Q: The target is general secretion pathway protein A from Pseudomonas, possibly just one domain of it: MAAAAKPAAGSNWYSSQAPGHYVVQILGTSSEATAQAYIAEQGGEYRYFKKTLQGKPLYVITYGNFPDRAAALAAIKVLPAKVQAGKPWPRTVASVQQELGASR

The starting binder is a nanobody: EVQLVESGGGLVQPGGSLTLSCAASGFTFSNAYDAWYRQAPGKKRELVAAIDYFGNTNYMDSVKGRFTISRDNAKNSVYLQMNSLRAEDTAVYYCARDDFSSPDGLSWGQGTLVTVSS

This is the structural model for those sequences.
Amino acid sequence: MAAAAKPAAGSNWYSSQAPGHYVVQILGTSSEATAQAYIAEQGGEYRYFKKTLQGKPLYVITYGNFPDRAAALAAIKVLPAKVQAGKPWPRTVASVQQELGASR
Amino acid sequence: EVQLVESGGGLVQPGGSLTLSCAASGFTFSNAYDAWYRQAPGKKRELVAAIDYFGNTNYMDSVKGRFTISRDNAKNSVYLQMNSLRAEDTAVYYCARDDFSSPDGLSWGQGTLVTVSS
Repeated sequence: MAAAAKPAAGSNWYSSQAPGHYVVQILGTSSEATAQAYIAEQGGEYRYFKKTLQGKPLYVITYGNFPDRAAALAAIKVLPAKVQAGKPWPRTVASVQQELGASR
Repeated sequence: EVQLVESGGGLVQPGGSLTLSCAASGFTFSNAYDAWYRQAPGKKRELVAAIDYFGNTNYMDSVKGRFTISRDNAKNSVYLQMNSLRAEDTAVYYCARDDFSSPDGLSWGQGTLVTVSS
């Protein structure tokens, strides 16, 4: 079965979210193909953005959109155990927006 | 406090081998991106090899087939196996890690000198 089109980096989505909200940062990878496969396997609440690290691309995967830090922390506890083992952590949407702006 | 401590540098003849090690400590988050960078005198720092959480590796073109990056999560350590060393590999080698705990990026070690000379 042919897969749907690969998800693109989600800079527009992050820019349109409330900056005081939170996302859960899951992990980063140097491979866009790996980020896309991860998101396709996990489903609709996962997204990624591209950042530049010392002149090289790095793809950061996040989960969800939460109104405050406590909601993001609670969401971590219901993620699959394999995902929790990577020690995901909440960060503000504003901090992602700042990284996206700095990467322009 | 976070620390990265490199070891294994030294003087080696062309064609020789060295293994660099990097011991990481103080990191709260374990989903890390690890890399080795190098800087020769008068040159810009350049990425040599990187390994991400999934085990994907990247190498600069001039070291492919000669250098291998690996990670031992139980020891919280990263390694660079360097074979078939050349004079052009002479540099200070730095271990670097991004654990994604802040947008500022990499934490750096102090560096270890590798000199390849006949």

How does it sit on the target?

A: The structures and binding changes here are computed from predicted interfaces, not measured. Numbering runs sequentially along each chain, with no antibody scheme.

In the binder's first binding loop, CDR1, F29 rests against target K87 and W89, N31 meets target I26 and L27, and Y33 lies against target L53 and L58. In CDR2, binder D52, Y53, F54 and N56 gather around target L27, T29 and S30 and the helix carrying T34 and Y38. In CDR3, binder D98 forms a salt bridge with target K51, while binder F100, P103 and L106 add packing. Framework residues Y37 and L47 touch target Q54 and K56.

Q: The first trial replaces Y with S at binder position 33, the tyrosine against target L53 and L58. Which is predicted to bind more tightly, the variant or the start?

A: The start, which remains the running best. The variant has no reliable predicted placement. Serine is probably too small and polar to cover the leucines.

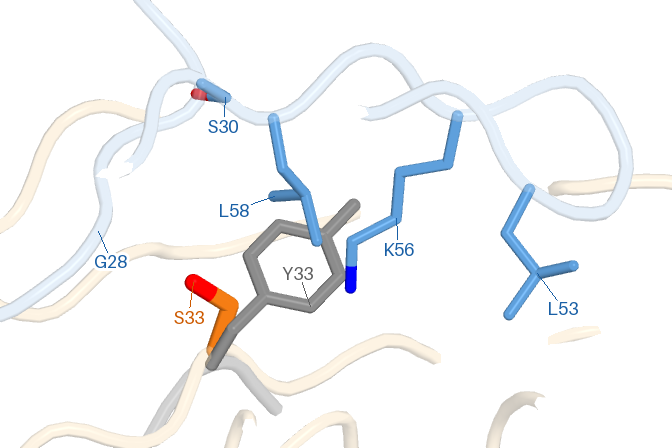
Y to S at position 33 near target L53 and L58, with the old side chain gray, the new one orange and target residues blue. Only one of the repeated predictions is pictured each time, with dashes for its possible hydrogen bonds; some don't hold up in repeat predictions, and the text doesn't count them.

Q: Next is S to L at position 101, where the serine only grazes target W89. Does predicted binding improve?

A: No, it worsens, and the binder's placement becomes uncertain. So faint a starting contact does little to explain the loss.

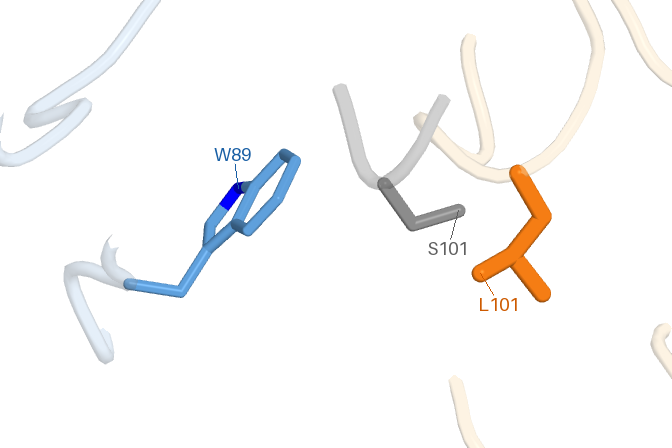
S to L at position 101 near target W89, overlaid on the earlier pose.

Q: Binder F54 packs against target L27, T29, T34 and Y38. Does F to V at position 54 impair binding?

A: Yes, predicted binding is impaired, and no dependable pose emerges. Valine is still hydrophobic, but it probably cannot span the target's strand and helix as the ring does.

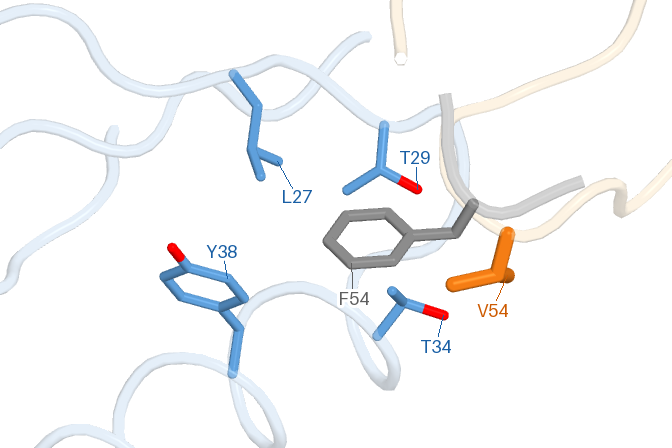
F to V at position 54, with target L27, T29, T34 and Y38.

Q: Take P to D at position 103 with L to Y at position 106. The proline touches target E99, the leucine target L53 and Q54. Which binds more tightly, this variant or the running best?

A: The running best is predicted to, and the variant's pose is unresolved. Aspartate might repel target E99, or tyrosine might crowd its site, but the effects cannot be separated.

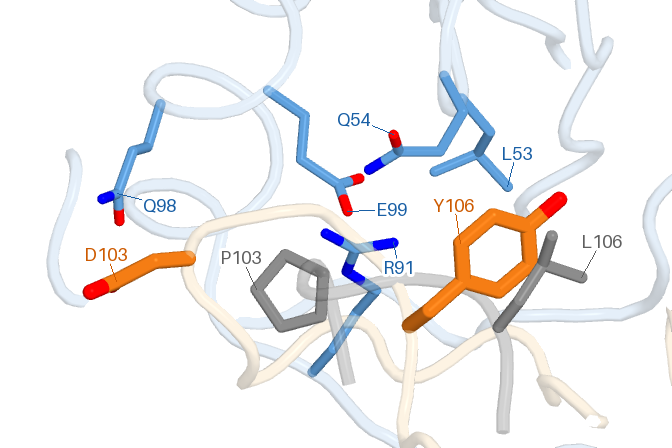
P to D at position 103 and L to Y at position 106, with target L53, Q54 and E99.

Q: Binder D52 hydrogen-bonds to target T29 and the backbone of S30. Is binding better with D to F at position 52?

A: No, it is predicted to be far worse, with no trustworthy pose. Phenylalanine cannot make those hydrogen bonds, and its bulk likely fits poorly against this polar loop.

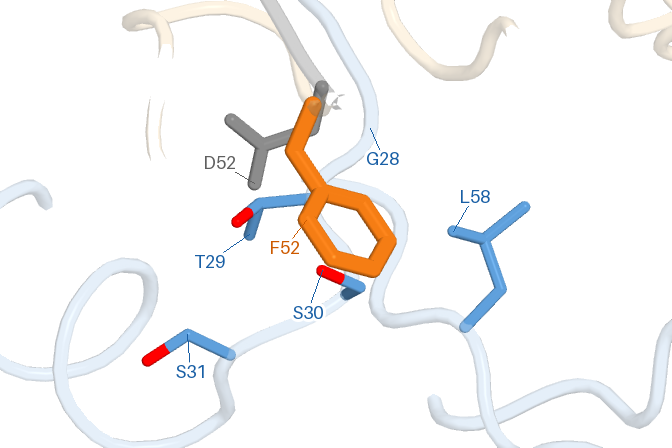
D to F at position 52 near target T29 and S30, overlaid on the earlier pose.

Q: Back at the tyrosine on target L53 and L58, does Y to F at position 33 impair binding?

A: Yes, modelled binding weakens, and the placement is unclear. Only the hydroxyl is removed, so it seems to matter, though the packing contacts do not show why.

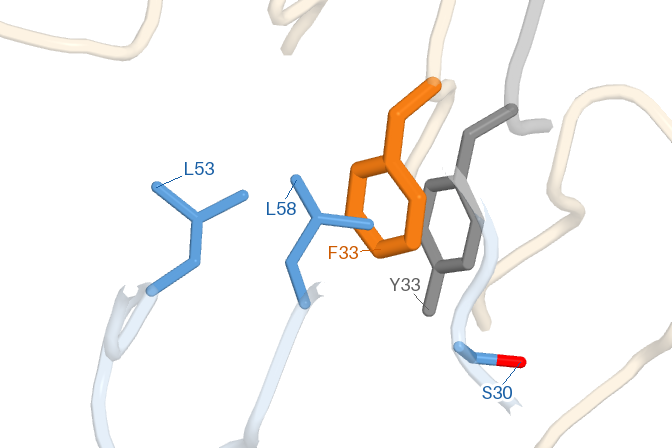
Y to F at position 33, with target S30, L53 and L58.

Q: N to F at position 56 replaces an asparagine that hydrogen-bonds to target T29 and T34. How does it compare with the running best?

A: The running best is expected to bind more tightly. The variant cannot be placed with confidence, so either the lost bonds or the added bulk could be responsible.

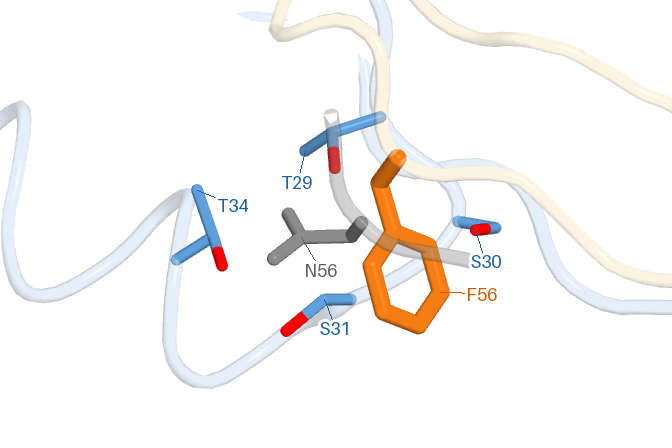
N to F at position 56, with target T29 and T34.

Q: Now F to T at position 54 comes with S to M at position 101, changing the ring on target L27, T29, T34 and Y38 and the serine beside target W89. Is binding better?

A: No, the prediction is far worse, without a settled pose. Losing the ring's packing plausibly contributes, but neither replacement is tested alone.

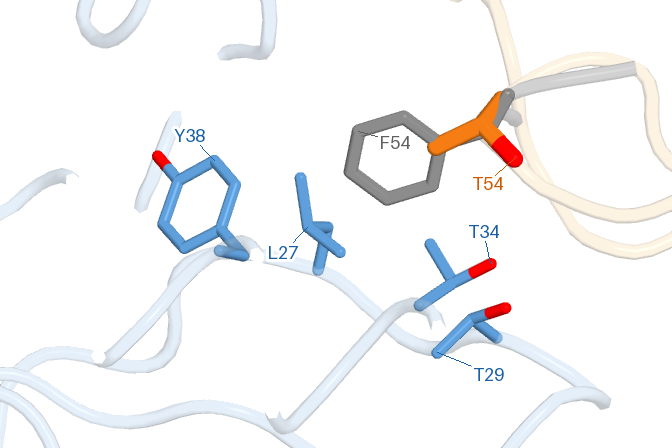
F to T at position 54 near target L27, T29, T34 and Y38, overlaid on the earlier pose.

Q: What about D to E at position 52 with L to G at position 106? The aspartate holds target T29 and S30, and the leucine touches target L53 and Q54. Is binding impaired?

A: Yes, computed binding weakens, and the arrangement is uncertain. Glutamate keeps the charge but may overshoot the loop, while glycine has no side chain to pack. Either could matter.

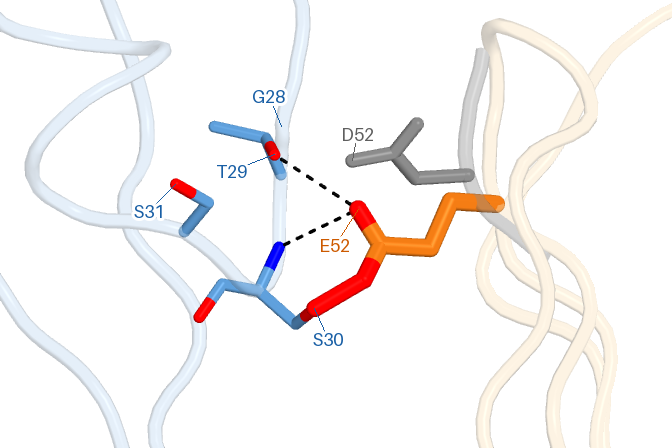
D to E at position 52, with target G28, T29, S30 and S31.

Q: Y to R at position 33 again changes the residue against target L53 and L58. Does the variant or the running best bind more tightly?

A: The predictions favor the running best and give the variant no reliable pose. Serine, phenylalanine and arginine all fall short, suggesting that this site suits tyrosine's combination of ring and hydroxyl.

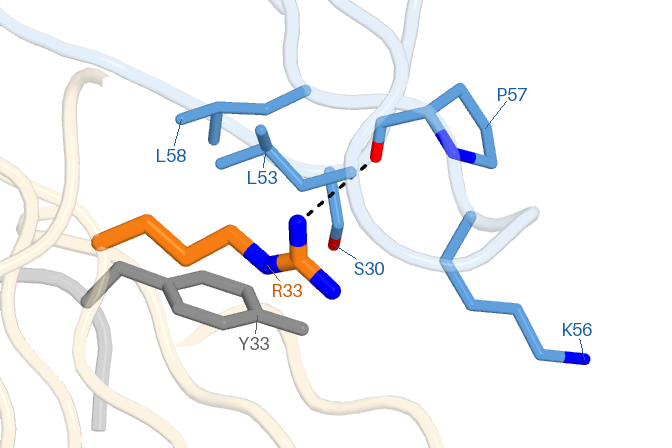
Y to R at position 33, with target L53, K56 and L58.

Q: F to S at position 54 and P to G at position 103 remove the ring between target L27 and Y38 and the proline against target E99. Does the pair bind better?

A: No, it is predicted to bind worse, and its placement is doubtful. Serine probably gives up packing and glycine may loosen CDR3, though their shares are unknown.

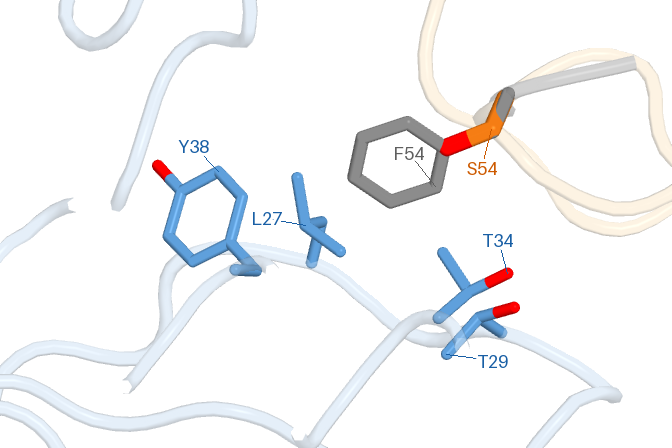
F to S at position 54 near target L27, T29, T34 and Y38, overlaid on the earlier pose.

Q: Binder F100 lies against target Q25, G28, L58 and V60, and its backbone hydrogen-bonds to that Q25. Does F to I at position 100 impair binding?

A: No, predicted binding improves greatly, and this variant becomes the running best. The isoleucine meets a different patch: target W89, R91 and E99. Binder Y53 gains a backbone-to-backbone hydrogen bond with target G28. The smaller side chain seems to let the binder settle differently, outweighing two apparent costs: binder N56 loses its bonds to target T29 and T34, and binder D98 comes near the like charge of target E99.

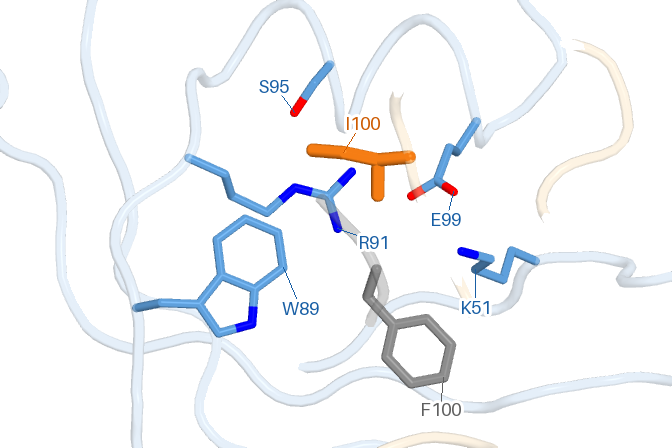
F to I at position 100 near target W89, R91 and E99, with the old binder overlaid on the new pose.

Q: With I100 carried forward, A to I at position 32 enlarges a residue that just brushes target Q25, G28 and L58. Which binds more tightly, the variant or the running best?

A: The running best, by prediction. The isoleucine does rest against target G28, but its bulk may hinder the close approach of the neighboring backbones.

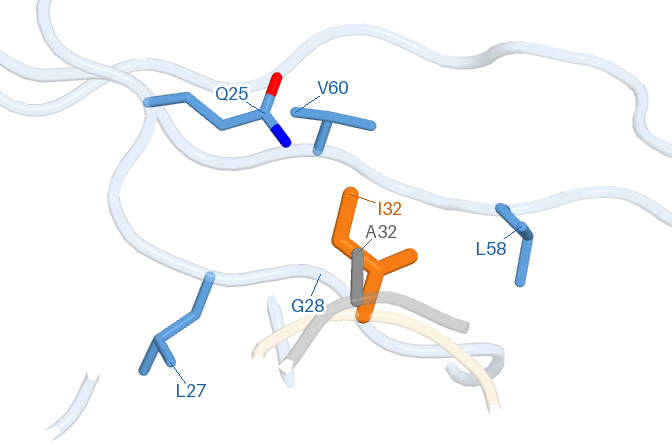
A to I at position 32, with target Q25, G28 and L58.

Q: Is binding better with D to E at position 52 and D to F at position 104?

A: In the running best, binder D52 hydrogen-bonds to target T29 and S30, and the backbone of binder D104 bonds to target Q54. With both replaced, predicted binding is far worse and no convincing pose appears. Glutamate's extra length may spoil the fit at the loop, but the other replacement could also contribute.

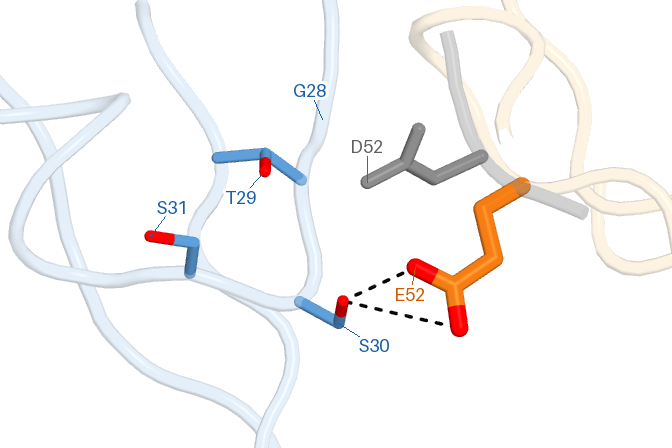
D to E at position 52, beside target T29 and S30.

Q: Does Y to F at position 53, together with D to E at position 98, impair binding?

A: Binder Y53 touches target L27 and G86 and pairs backbones with target G28, while binder D98 bridges to target K51 and touches target L53. Replacing them improves predicted binding, so both replacements join the running best.

Binder F53 keeps the tyrosine's contacts. Binder E98 keeps the aspartate's, remains near target E99, and adds a hydrogen bond to target Q25. That longer reach is a plausible explanation, although the trial isolates neither replacement.

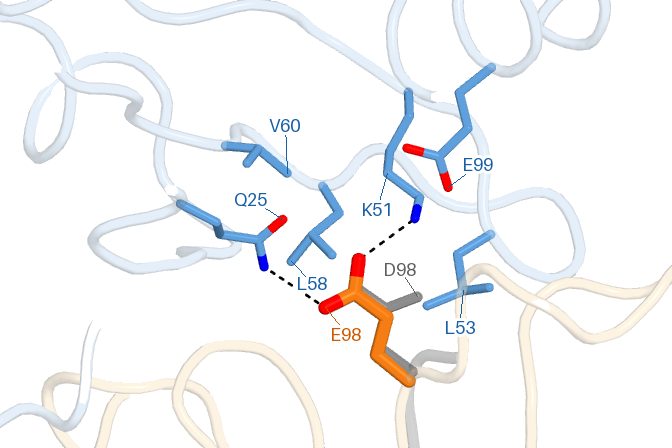
D to E at position 98, with target Q25, K51, L53 and E99.

Q: Compare I to P at position 100 with this running best. Which binds more tightly?

A: The isoleucine here rests on target W89 and R91. The two designs look equivalent in the predictions, so isoleucine stays. Proline touches the same residues, suggesting that another compact nonpolar side chain can serve. Binder N31 loses a hydrogen bond to target W89, perhaps offset by new packing of binder A32 on target G28 and binder E98 on target L58.

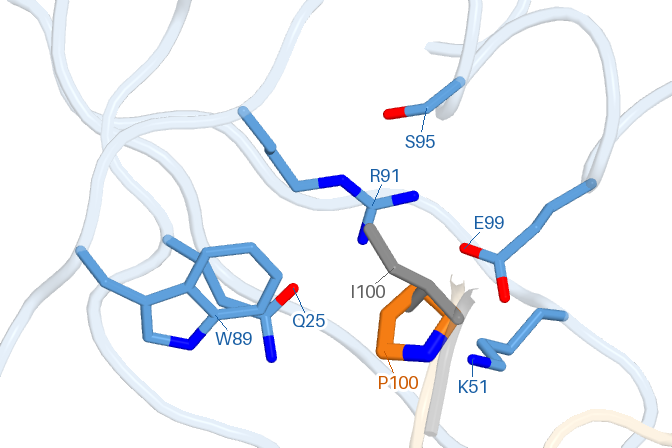
I to P at position 100, with target W89 and R91.

Q: Does binding improve with I to F at position 100 and S to D at position 101?

A: The isoleucine sits against target W89 and R91, while the serine has no lasting contact. The pair makes predicted binding worse. Phenylalanine touches target Q25 and R91, and aspartate finds no steady partner. Binder F29 gains packing on target W89, but binder N31 loses hydrogen bonds to target Q25, W89 and the backbone of K87. The larger ring may shift CDR1, which fits the earlier comparison at position 100, though aspartate could play a part.

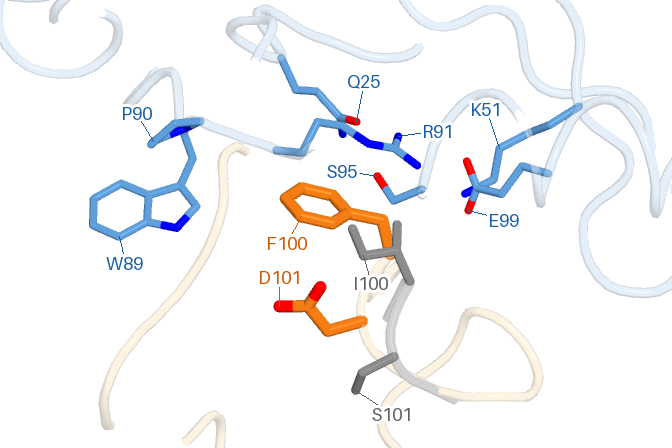
I to F at position 100 and S to D at position 101, with target Q25, W89 and R91.

Q: D to T at position 52 replaces the aspartate bonded to target T29 and S30. Does that impair binding?

A: Yes, predicted binding is severely impaired, with no dependable placement. Threonine can hydrogen-bond, but it is shorter and uncharged. Together with the other variants here, this suggests that the loop needs both aspartate's charge and its reach.

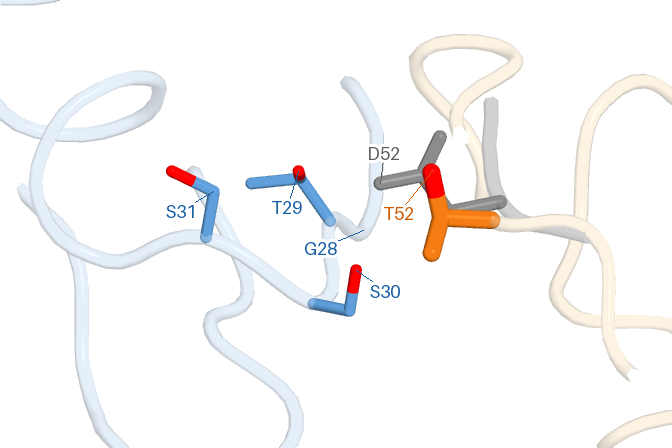
D to T at position 52 near target T29 and S30, overlaid on the earlier pose.

Q: How does N to I at position 31 compare with the running best?

A: Binder N31 touches target L27, hydrogen-bonds to target Q25, W89 and the backbone of K87, and pairs backbones with target G28. The running best is predicted to bind far more tightly than the variant.

Isoleucine packs against target Q25, L27, G28 and L58 but makes none of those bonds. Binder F53 also loses its bond to target G28, and binder E98 its bond to target Q25. Binder L47 gains contact with target K56 and binder N56 a bond to target T34, apparently too little to replace the polar network.

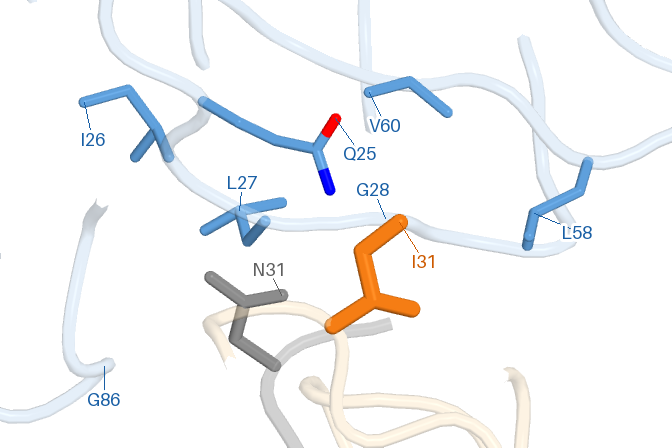
N to I at position 31, with target Q25, L27, G28 and L58.

Q: Which design is best overall?

A: The one with Y to F at position 53, D to E at position 98 and F to I at position 100. It is predicted to bind far better than the start, with a confidently modelled interface.

Its sequence is: EVQLVESGGGLVQPGGSLTLSCAASGFTFSNAYDAWYRQAPGKKRELVAAIDFFGNTNYMDSVKGRFTISRDNAKNSVYLQMNSLRAEDTAVYYCAREDISSPDGLSWGQGTLVTVSS

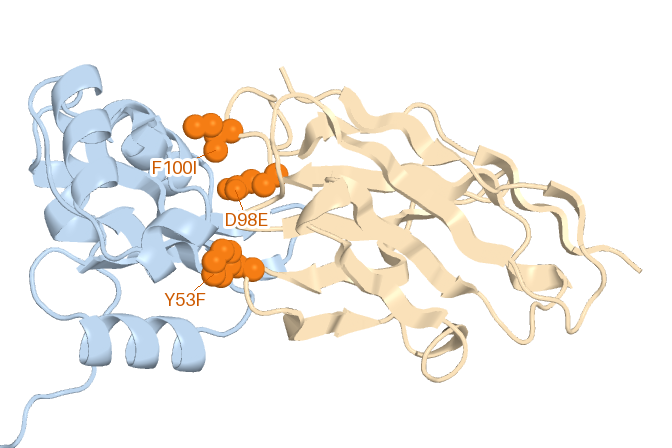
The whole final complex, with the target pale blue, the binder pale orange and side chains that differ from the start as orange spheres.

Q: What does this target want from a binder?

A: The predictions favor well-fitted polar contacts surrounded by packing. Asparagine at binder position 31 links target Q25, K87 and W89, and aspartate at 52 holds target T29 and S30. Tyrosine at 33 covers target L53, and phenylalanine at 54 spans target L27, T29, T34 and Y38. Position 100 does best with a compact nonpolar residue, isoleucine or proline, against target W89 and R91. Phenylalanine at 53 and glutamate at 98 are favored as a pair, the glutamate reaching target Q25 and K51. Binder D104 and L106 also meet the target, but their individual importance is untested.

The predictions disfavor swapping the polar residues at 31 and 52 for hydrophobic ones, shrinking the ring at 54, and adding bulk at 32, 56, 100 or 101. Even similar residues can fare worse, as with phenylalanine for tyrosine at 33.